# Nanobody design against a DUF6082 family protein from Streptomyces hydrogenans

Target sequence: MKTSTAILVATAVAAAGFWRAGNWRRQSLRLAEEQHQQQLRLGTARLHQEMLTSMEADPEHWAIWAKDGRSPEQMGEFIRVNKQISYHHVSFELGLVTEAELRVRARSVMERDAVRRFWADTRAFRAEETQSPLTTMFMEIFDREYVAAILRVSKAVTEKASA

Starting nanobody, numbered sequentially along the chain: QVQLQESGGGLVQPGGSLRLSCAASGSISGIIGRGWYRQPPGKQREWVATIIIYGQIEYADSVKGRFAISRDNAKNTVYLQMNDLKPEDTAVYYCNAHLDNGQSWGQGTQVTVSS

Computed backbone of the complex, before any changes:
Amino acid sequence: MKTSTAILVATAVAAAGFWRAGNWRRQSLRLAEEQHQQQLRLGTARLHQEMLTSMEADPEHWAIWAKDGRSPEQMGEFIRVNKQISYHHVSFELGLVTEAELRVRARSVMERDAVRRFWADTRAFRAEETQSPLTTMFMEIFDREYVAAILRVSKAVTEKASA
Amino acid sequence: QVQLQESGGGLVQPGGSLRLSCAASGSISGIIGRGWYRQPPGKQREWVATIIIYGQIEYADSVKGRFAISRDNAKNTVYLQMNDLKPEDTAVYYCNAHLDNGQSWGQGTQVTVSS
């Protein structure tokens, strides 16, 4: 009877140890996969930034990349804005900024006319191509601040015209 | 091209209510905000209320608590419920739609608050 109790306790302790070891191994595998995916995202973002930097440094070819009547100078402007927005996107996807901080950054960049023009040209395409929950959230945060900025500018223009 | 048509204006006694409607047609997918402005007799046009595509609503201080803006996306229609109307609410009411590169306006509907 005391021996039976000792066997049951020892079995319970061993079973708990197996569950803890199994849980920690599963956690470690999940973390490794998450780190691998983050490394892939960072590597891809670096390649994209390098491509945009190469395009920005090659004004002779801005006309080739320009579409819908954009001048080469407007294309250079769009490349620079795209670099900035892509940086904020990757920073958010990697968990380096919170939603609240992203909103502040979005509000700041949307005060620039060049950023609003770029966003206006690309927002429908971005909405159609959104694939992940974090990219969807990023797009929604930036689009909310874009709309707010457009409306602030429109109200100011309307009030000035009425005066 | 966005076309806006207001309806629902009229004559009402002080303390009364009216509901304005604004139906949108044409290229409506580019609209990022809908709103109401008014022009009182002999005064410049003033902002009344705005609803943006994300659902946030703002009101001018003069109408807060008395006016309510709402929308019906299935009908592409925005409403302005005006309660506790006062003589100073007498104006031509215009709806508008904000787009990325400008605004569209309706023709206006007269609201008169008089005894």

All structures and binding outcomes here are predictions from modeled interfaces, not measurements.

## Step 1. Y54F

Y54F, in CDR2, was predicted to weaken binding. The parent's tyrosine lay against target D143 and R144 and hydrogen-bonded to D143. Phenylalanine kept the ring without its hydroxyl, and the variant could not be placed reliably, suggesting that the hydrogen bond helped anchor the loop.

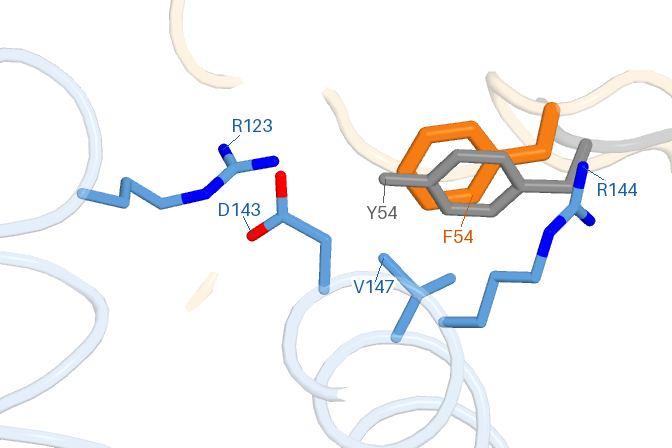
Y54F near target R123, D143, R144 and V147, with the old side chain gray, the new one orange and target residues blue. The close-ups each come from a single predicted structure, whose polar contacts are dashed; the text goes by what most predictions agree on, which may be fewer bonds.

## Step 2. I53Y + Q56M + D100S

I53Y + Q56M + D100S underperformed the parent in silico. In CDR2, I53 and Q56 had only grazed the target, whereas D100 in CDR3 had formed a salt bridge with target R123 and a hydrogen bond with Y146. The variant's binding mode was uncertain, and the loss could not be assigned to one mutation.

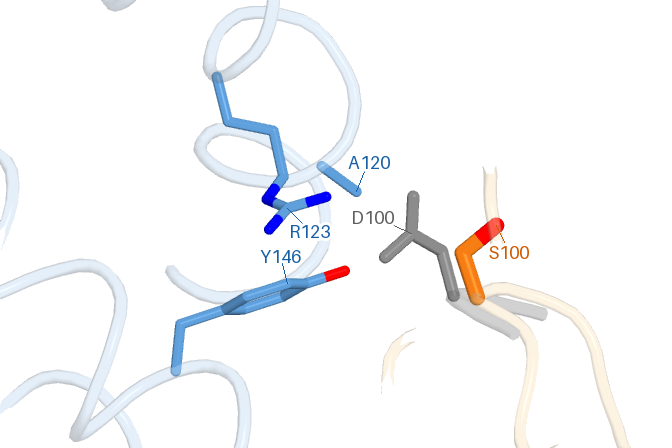
D100S, with the variant overlaid on the parent's pose, beside target A120, R123 and Y146.

## Step 3. I52W

Predicted affinity was lower with I52W. The CDR2 isoleucine had rested on target V147 and L151, a hydrophobic patch on a helix. No dependable pose emerged with tryptophan, whose indole was probably too bulky for this space.

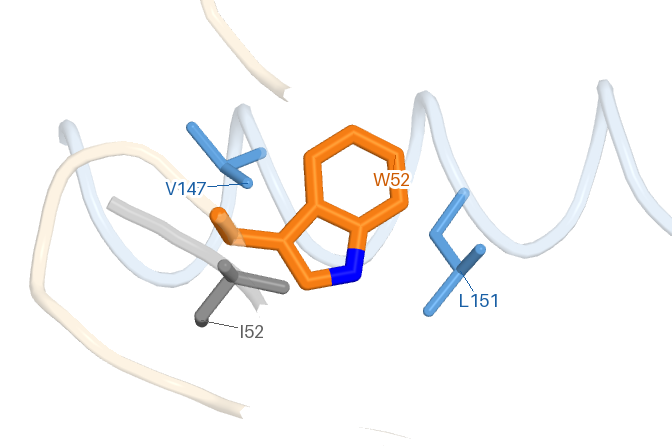
I52W beside target V147 and L151.

## Step 4. N101Y

N101Y, in CDR3, was predicted to stabilize the complex. Asparagine had made no persistent contact, while tyrosine reached target A120. A broad ring can cover an exposed alanine methyl group, which plausibly explained the gain. This variant became the parent.

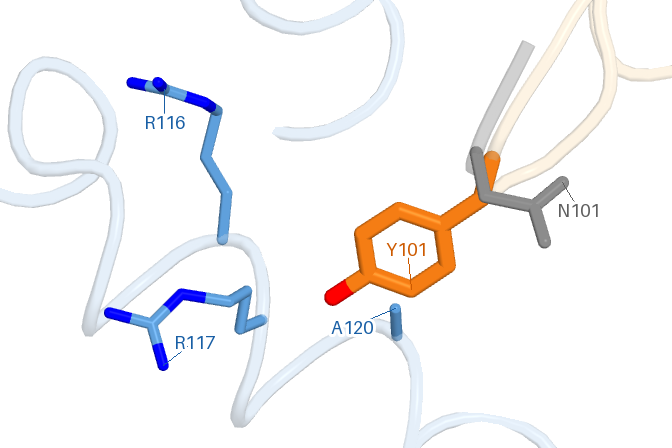
N101Y near target R116, R117 and A120.

## Step 5. I32V + Y101D + Q103R

I32V + Y101D + Q103R was predicted to be very harmful. In the parent, I32 of CDR1 covered target V147 and I150, while in CDR3, Y101 met target A120 and Q103 hydrogen-bonded to target S154 and T158. The mutations shortened one hydrophobic side chain, removed a ring and introduced charges. No reliable pose remained to separate these effects.

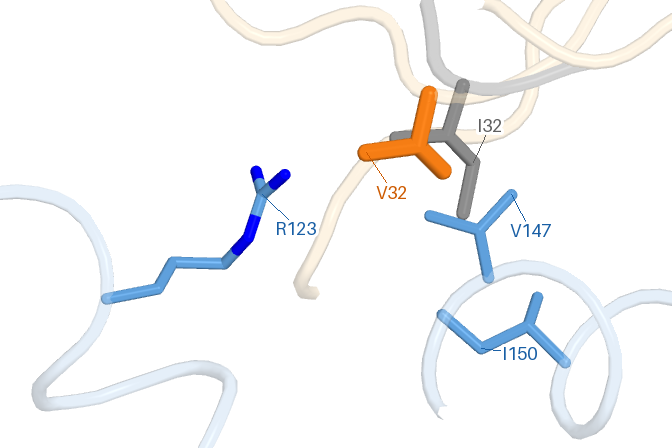
I32V near target R123, V147 and I150.

## Step 6. I52V + L99A + Y101H

I52V + L99A + Y101H left predicted affinity about the same, and the parent was retained. V52 preserved the contacts with target V147 and L151, and A99 gave up only a marginal one with I150. H101 traded contact with target A120 for a hydrogen bond to D121. Elsewhere, binder H98 reached target I150 and binder Q103 lost its bond to S154, so gains and losses may have cancelled.

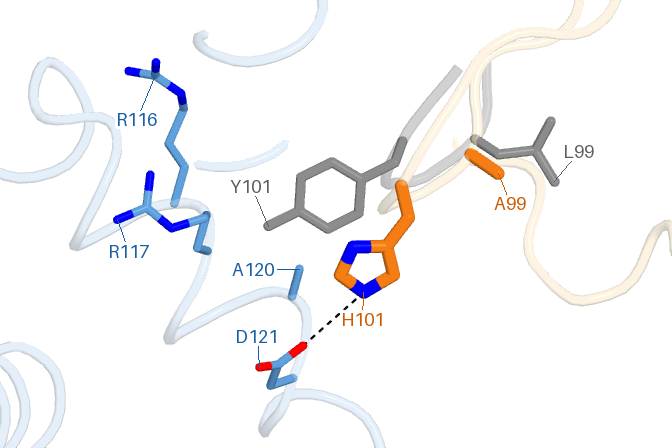
Y101H and L99A, with target R116, R117, A120 and D121.

## Step 7. Y54N

Y54N was predicted to destabilize the complex severely. The tyrosine had spanned target D143, R144 and V147, and without it the model found no convincing arrangement. Asparagine can donate hydrogen bonds, but it probably lacked the reach and surface to replace the ring.

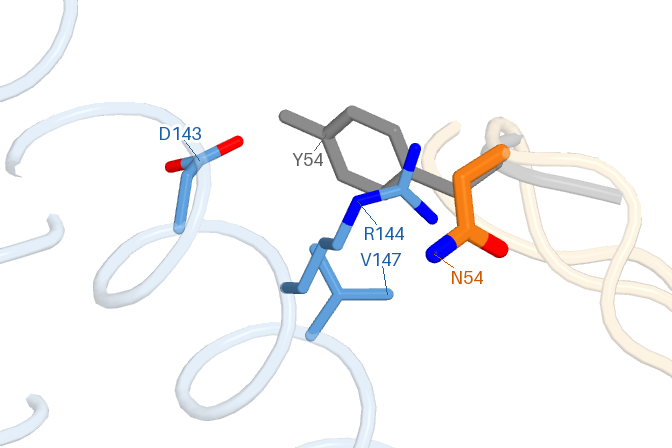
Y54N, with the variant superposed on the parent's pose, near target D143, R144 and V147.

## Step 8. I52S

I52S outperformed the parent in silico by a large margin and was carried forward. Serine only brushed target V147 and L151, which isoleucine had contacted directly. However, binder T50 now met L151, binder I53 met V147 and framework W47 reached target E159, although binder D100 lost its packing against Y146. Given the result with tryptophan and the lack of change in the valine-containing variant, a distinctly small residue may have let its neighbors settle against the helix.

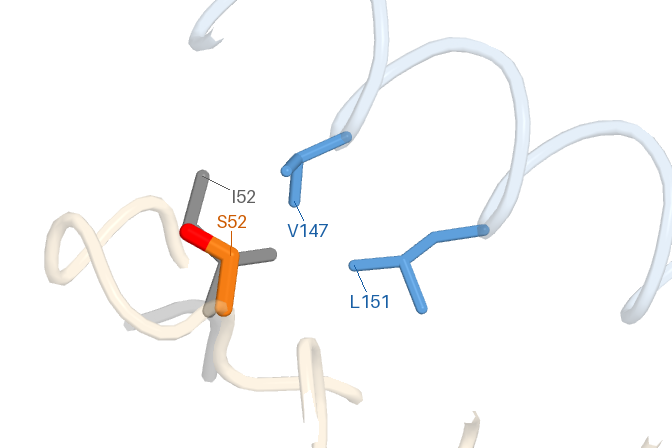
I52S beside target V147 and L151.

## Step 9. I53V + Y54Q + D100N

I53V + Y54Q + D100N was predicted to weaken binding. V53 largely withdrew from target V147. Q54 kept the hydrogen bond to target D143 but no longer lay against D143 and R144, and neutral N100 kept the bond to target Y146 without the R123 salt bridge. Binder R45 and Q56 gained contacts, apparently too little to compensate. No single mutation could be blamed.

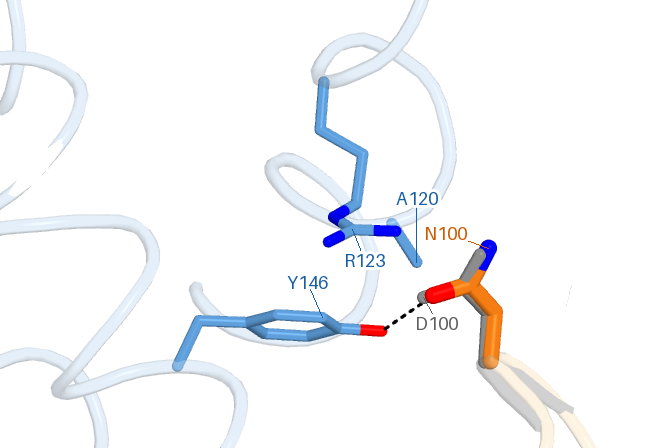
D100N with target A120, R123 and Y146.

## Step 10. R34M + Q56D + L99F

Predicted affinity was higher with R34M + Q56D + L99F, which became the parent. D56 turned a glancing CDR2 contact into a salt bridge with target R144. Position 34 in CDR1 still had no steady partner, and position 99 in CDR3 still only skimmed target I150. Binder D100 regained its packing against Y146, while binder W47 and Y101 lost backbone hydrogen bonds with target E159 and R117. The new charge pair was a plausible source of the gain, but was not tested alone.

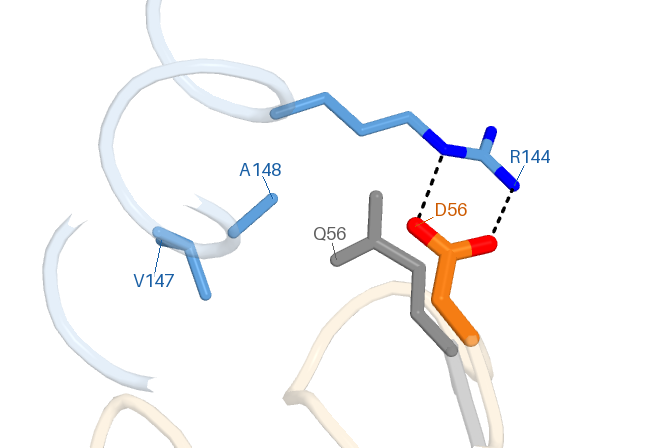
Q56D near target R144, V147 and A148.

## Step 11. Y54N

On this parent, Y54N was predicted to be harmful. Asparagine touched target R144, but lost the tyrosine's hydrogen bond to D143 and its packing against D143 and V147. This supported the inference that a short amide could not span the site.

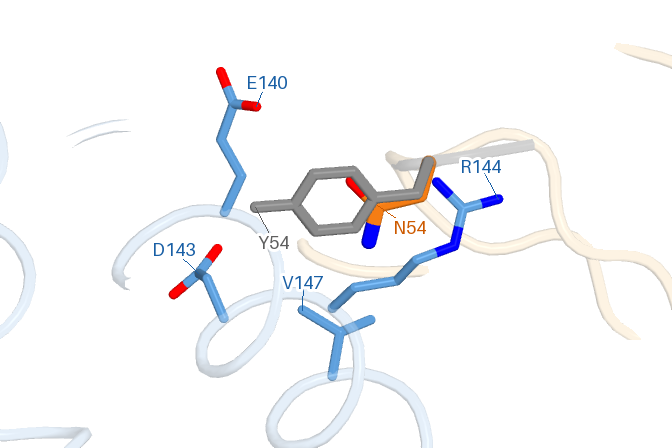
Y54N with target E140, D143, R144 and V147.

## Step 12. G33Y

G33Y, in CDR1, was predicted to be harmless but brought no gain, so it was not kept. Glycine had been at the fringe of target L151, whereas tyrosine covered V147, I150 and L151 and hydrogen-bonded to S154. Other contacts formed too, but binder I53 and Y54 left V147 and binder H98 left L151. The ring seemed to take over surface that its neighbors had already covered.

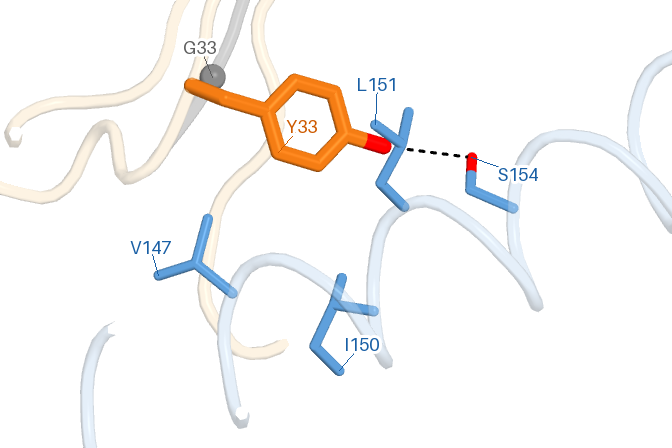
G33Y beside target V147, I150, L151 and S154.

## Step 13. G33S + T50H + Y101Q

G33S + T50H + Y101Q underperformed in silico. S33 and the CDR2 residue H50 both contacted target L151, but binder I53 and Y54 parted from V147. Q101 made no lasting contact, whereas tyrosine in this parent had covered target A120 and hydrogen-bonded to D121. Either loss could have contributed.

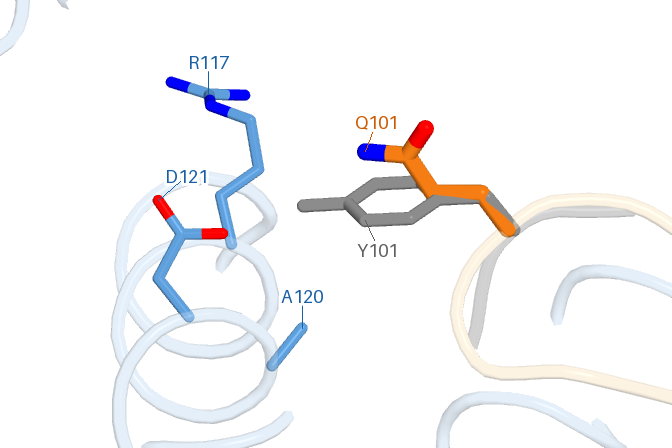
Y101Q near target R117, A120 and D121.

## Step 14. Y54W

Y54W made essentially no difference to predicted binding, and tyrosine was retained. Tryptophan preserved the contacts with target D143, R144 and V147, including the D143 hydrogen bond, and added contact with E140 and a backbone hydrogen bond with R144. Like tyrosine, it combines a large ring with a hydrogen-bond donor, which may explain why it was tolerated.

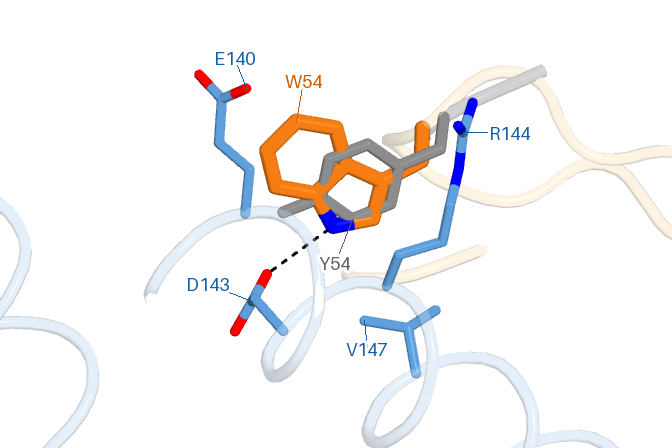
Y54W with target E140, D143, R144 and V147.

## Step 15. F99Y

F99Y was predicted to be neutral and was not adopted. Both rings made only slight contact with target I150, and the added hydroxyl found no partner on the target, consistent with a peripheral role for this CDR3 side chain.

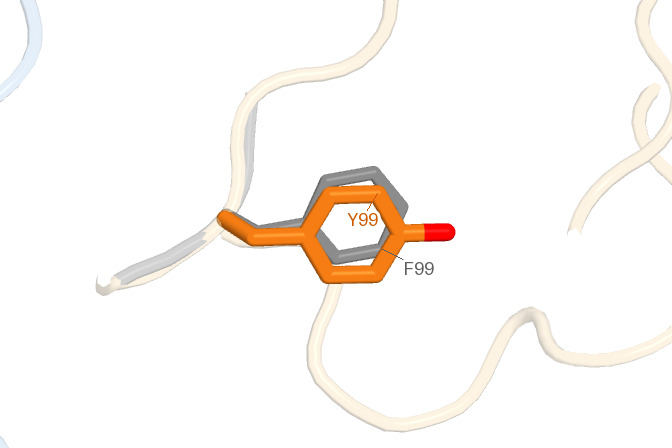
F99Y, with no target residue close enough to be drawn.

## Step 16. G33M + D56Q + Y101N

G33M + D56Q + Y101N was predicted to destabilize the complex. M33 gained contact with target I150 and L151. Q56 exchanged the salt bridge to target R144 for a bond to its backbone and contact with A148, while N101 lost target A120 and D121. The pose shifted, bringing binder E58 onto the target and detaching binder I32, Y37 and Q44 from V147, T158 and S162, respectively. Two mutations reversed earlier ones, but their individual effects were unresolved.

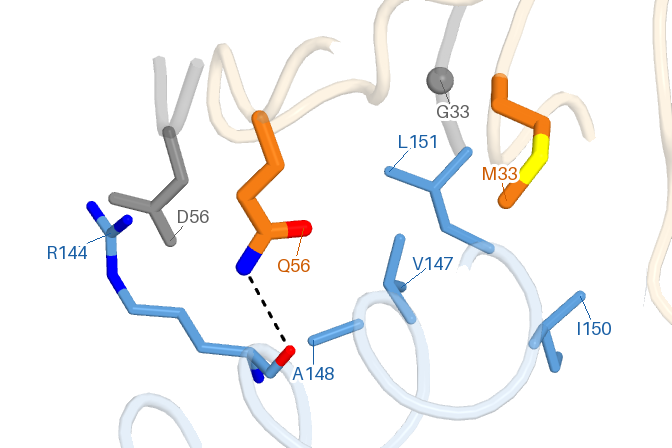
D56Q and G33M with target R144, V147, A148, I150 and L151.

## Step 17. D100S

D100S alone left predicted affinity about unchanged, and the parent stood. Serine kept the hydrogen bond to target Y146 but gave up the R123 salt bridge and the packing against A120 and Y146. The salt bridge therefore appeared dispensable in this parent, perhaps because its attraction was offset by the cost of stripping water from the charges.

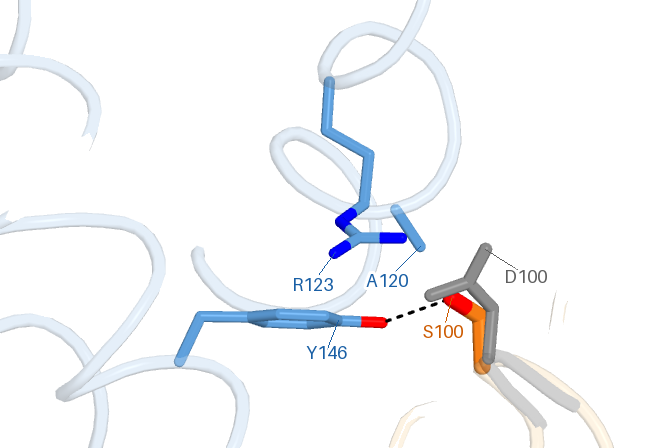
D100S beside target A120, R123 and Y146.

## Step 18. G33N + Y54S + D100H

Predicted affinity was far lower with G33N + Y54S + D100H, and the variant's placement was unreliable. The mutations added a polar group near target L151, removed the ring beside target D143 and R144, and replaced the partner of target R123 and Y146. The result agreed with the earlier sensitivity of binder position 54, although the other two mutations may have contributed.

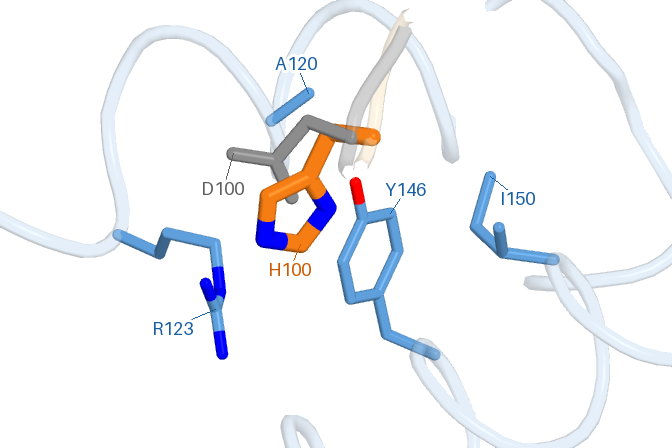
D100H, with the variant laid over the parent's pose, near target A120, R123, Y146 and I150.

## Final design and target preferences

The best design came from step 10 and carried R34M + I52S + Q56D + L99F + N101Y. It far outperformed the starting nanobody in silico, and its interface was modeled with confidence.

Final sequence: QVQLQESGGGLVQPGGSLRLSCAASGSISGIIGMGWYRQPPGKQREWVATISIYGDIEYADSVKGRFAISRDNAKNTVYLQMNDLKPEDTAVYYCNAHFDYGQSWGQGTQVTVSS

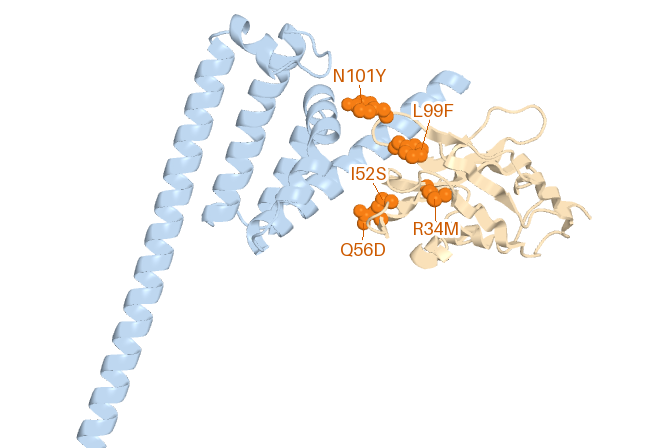
The final complex, with the target pale blue, the binder pale orange and the side chains that differ from the start as orange spheres.

The predictions favored a binder that lay along the target helix running from D143 to E159. Binder I32, T50, I53 and H98 covered its hydrophobic patch of V147, I150 and L151. Farther along, framework W47 met target K155, Y37 and W105 met T158, and Q44 reached S162 and A163, while Q103 of CDR3 hydrogen-bonded to T158.

The clearest modeled preferences were for a small residue, serine, at binder position 52 and an aromatic hydrogen-bond donor, tyrosine or tryptophan, at 54 facing target D143. Tyrosine was favored at 101, over target A120 and D121. Aspartate at 56, opposite target R144, was also supported, though only in combination with other mutations. At 100, either aspartate or serine served, each bonding to target Y146.

The predictions argued against tryptophan at 52 and against losing either the ring or the donor at 54. Variants with aspartate, glutamine or asparagine in place of Y101 also fared worse, though each carried other mutations. Extra contacts from tyrosine at 33 or tryptophan at 54 brought no predicted gain, so a larger contact surface was not in itself an improvement.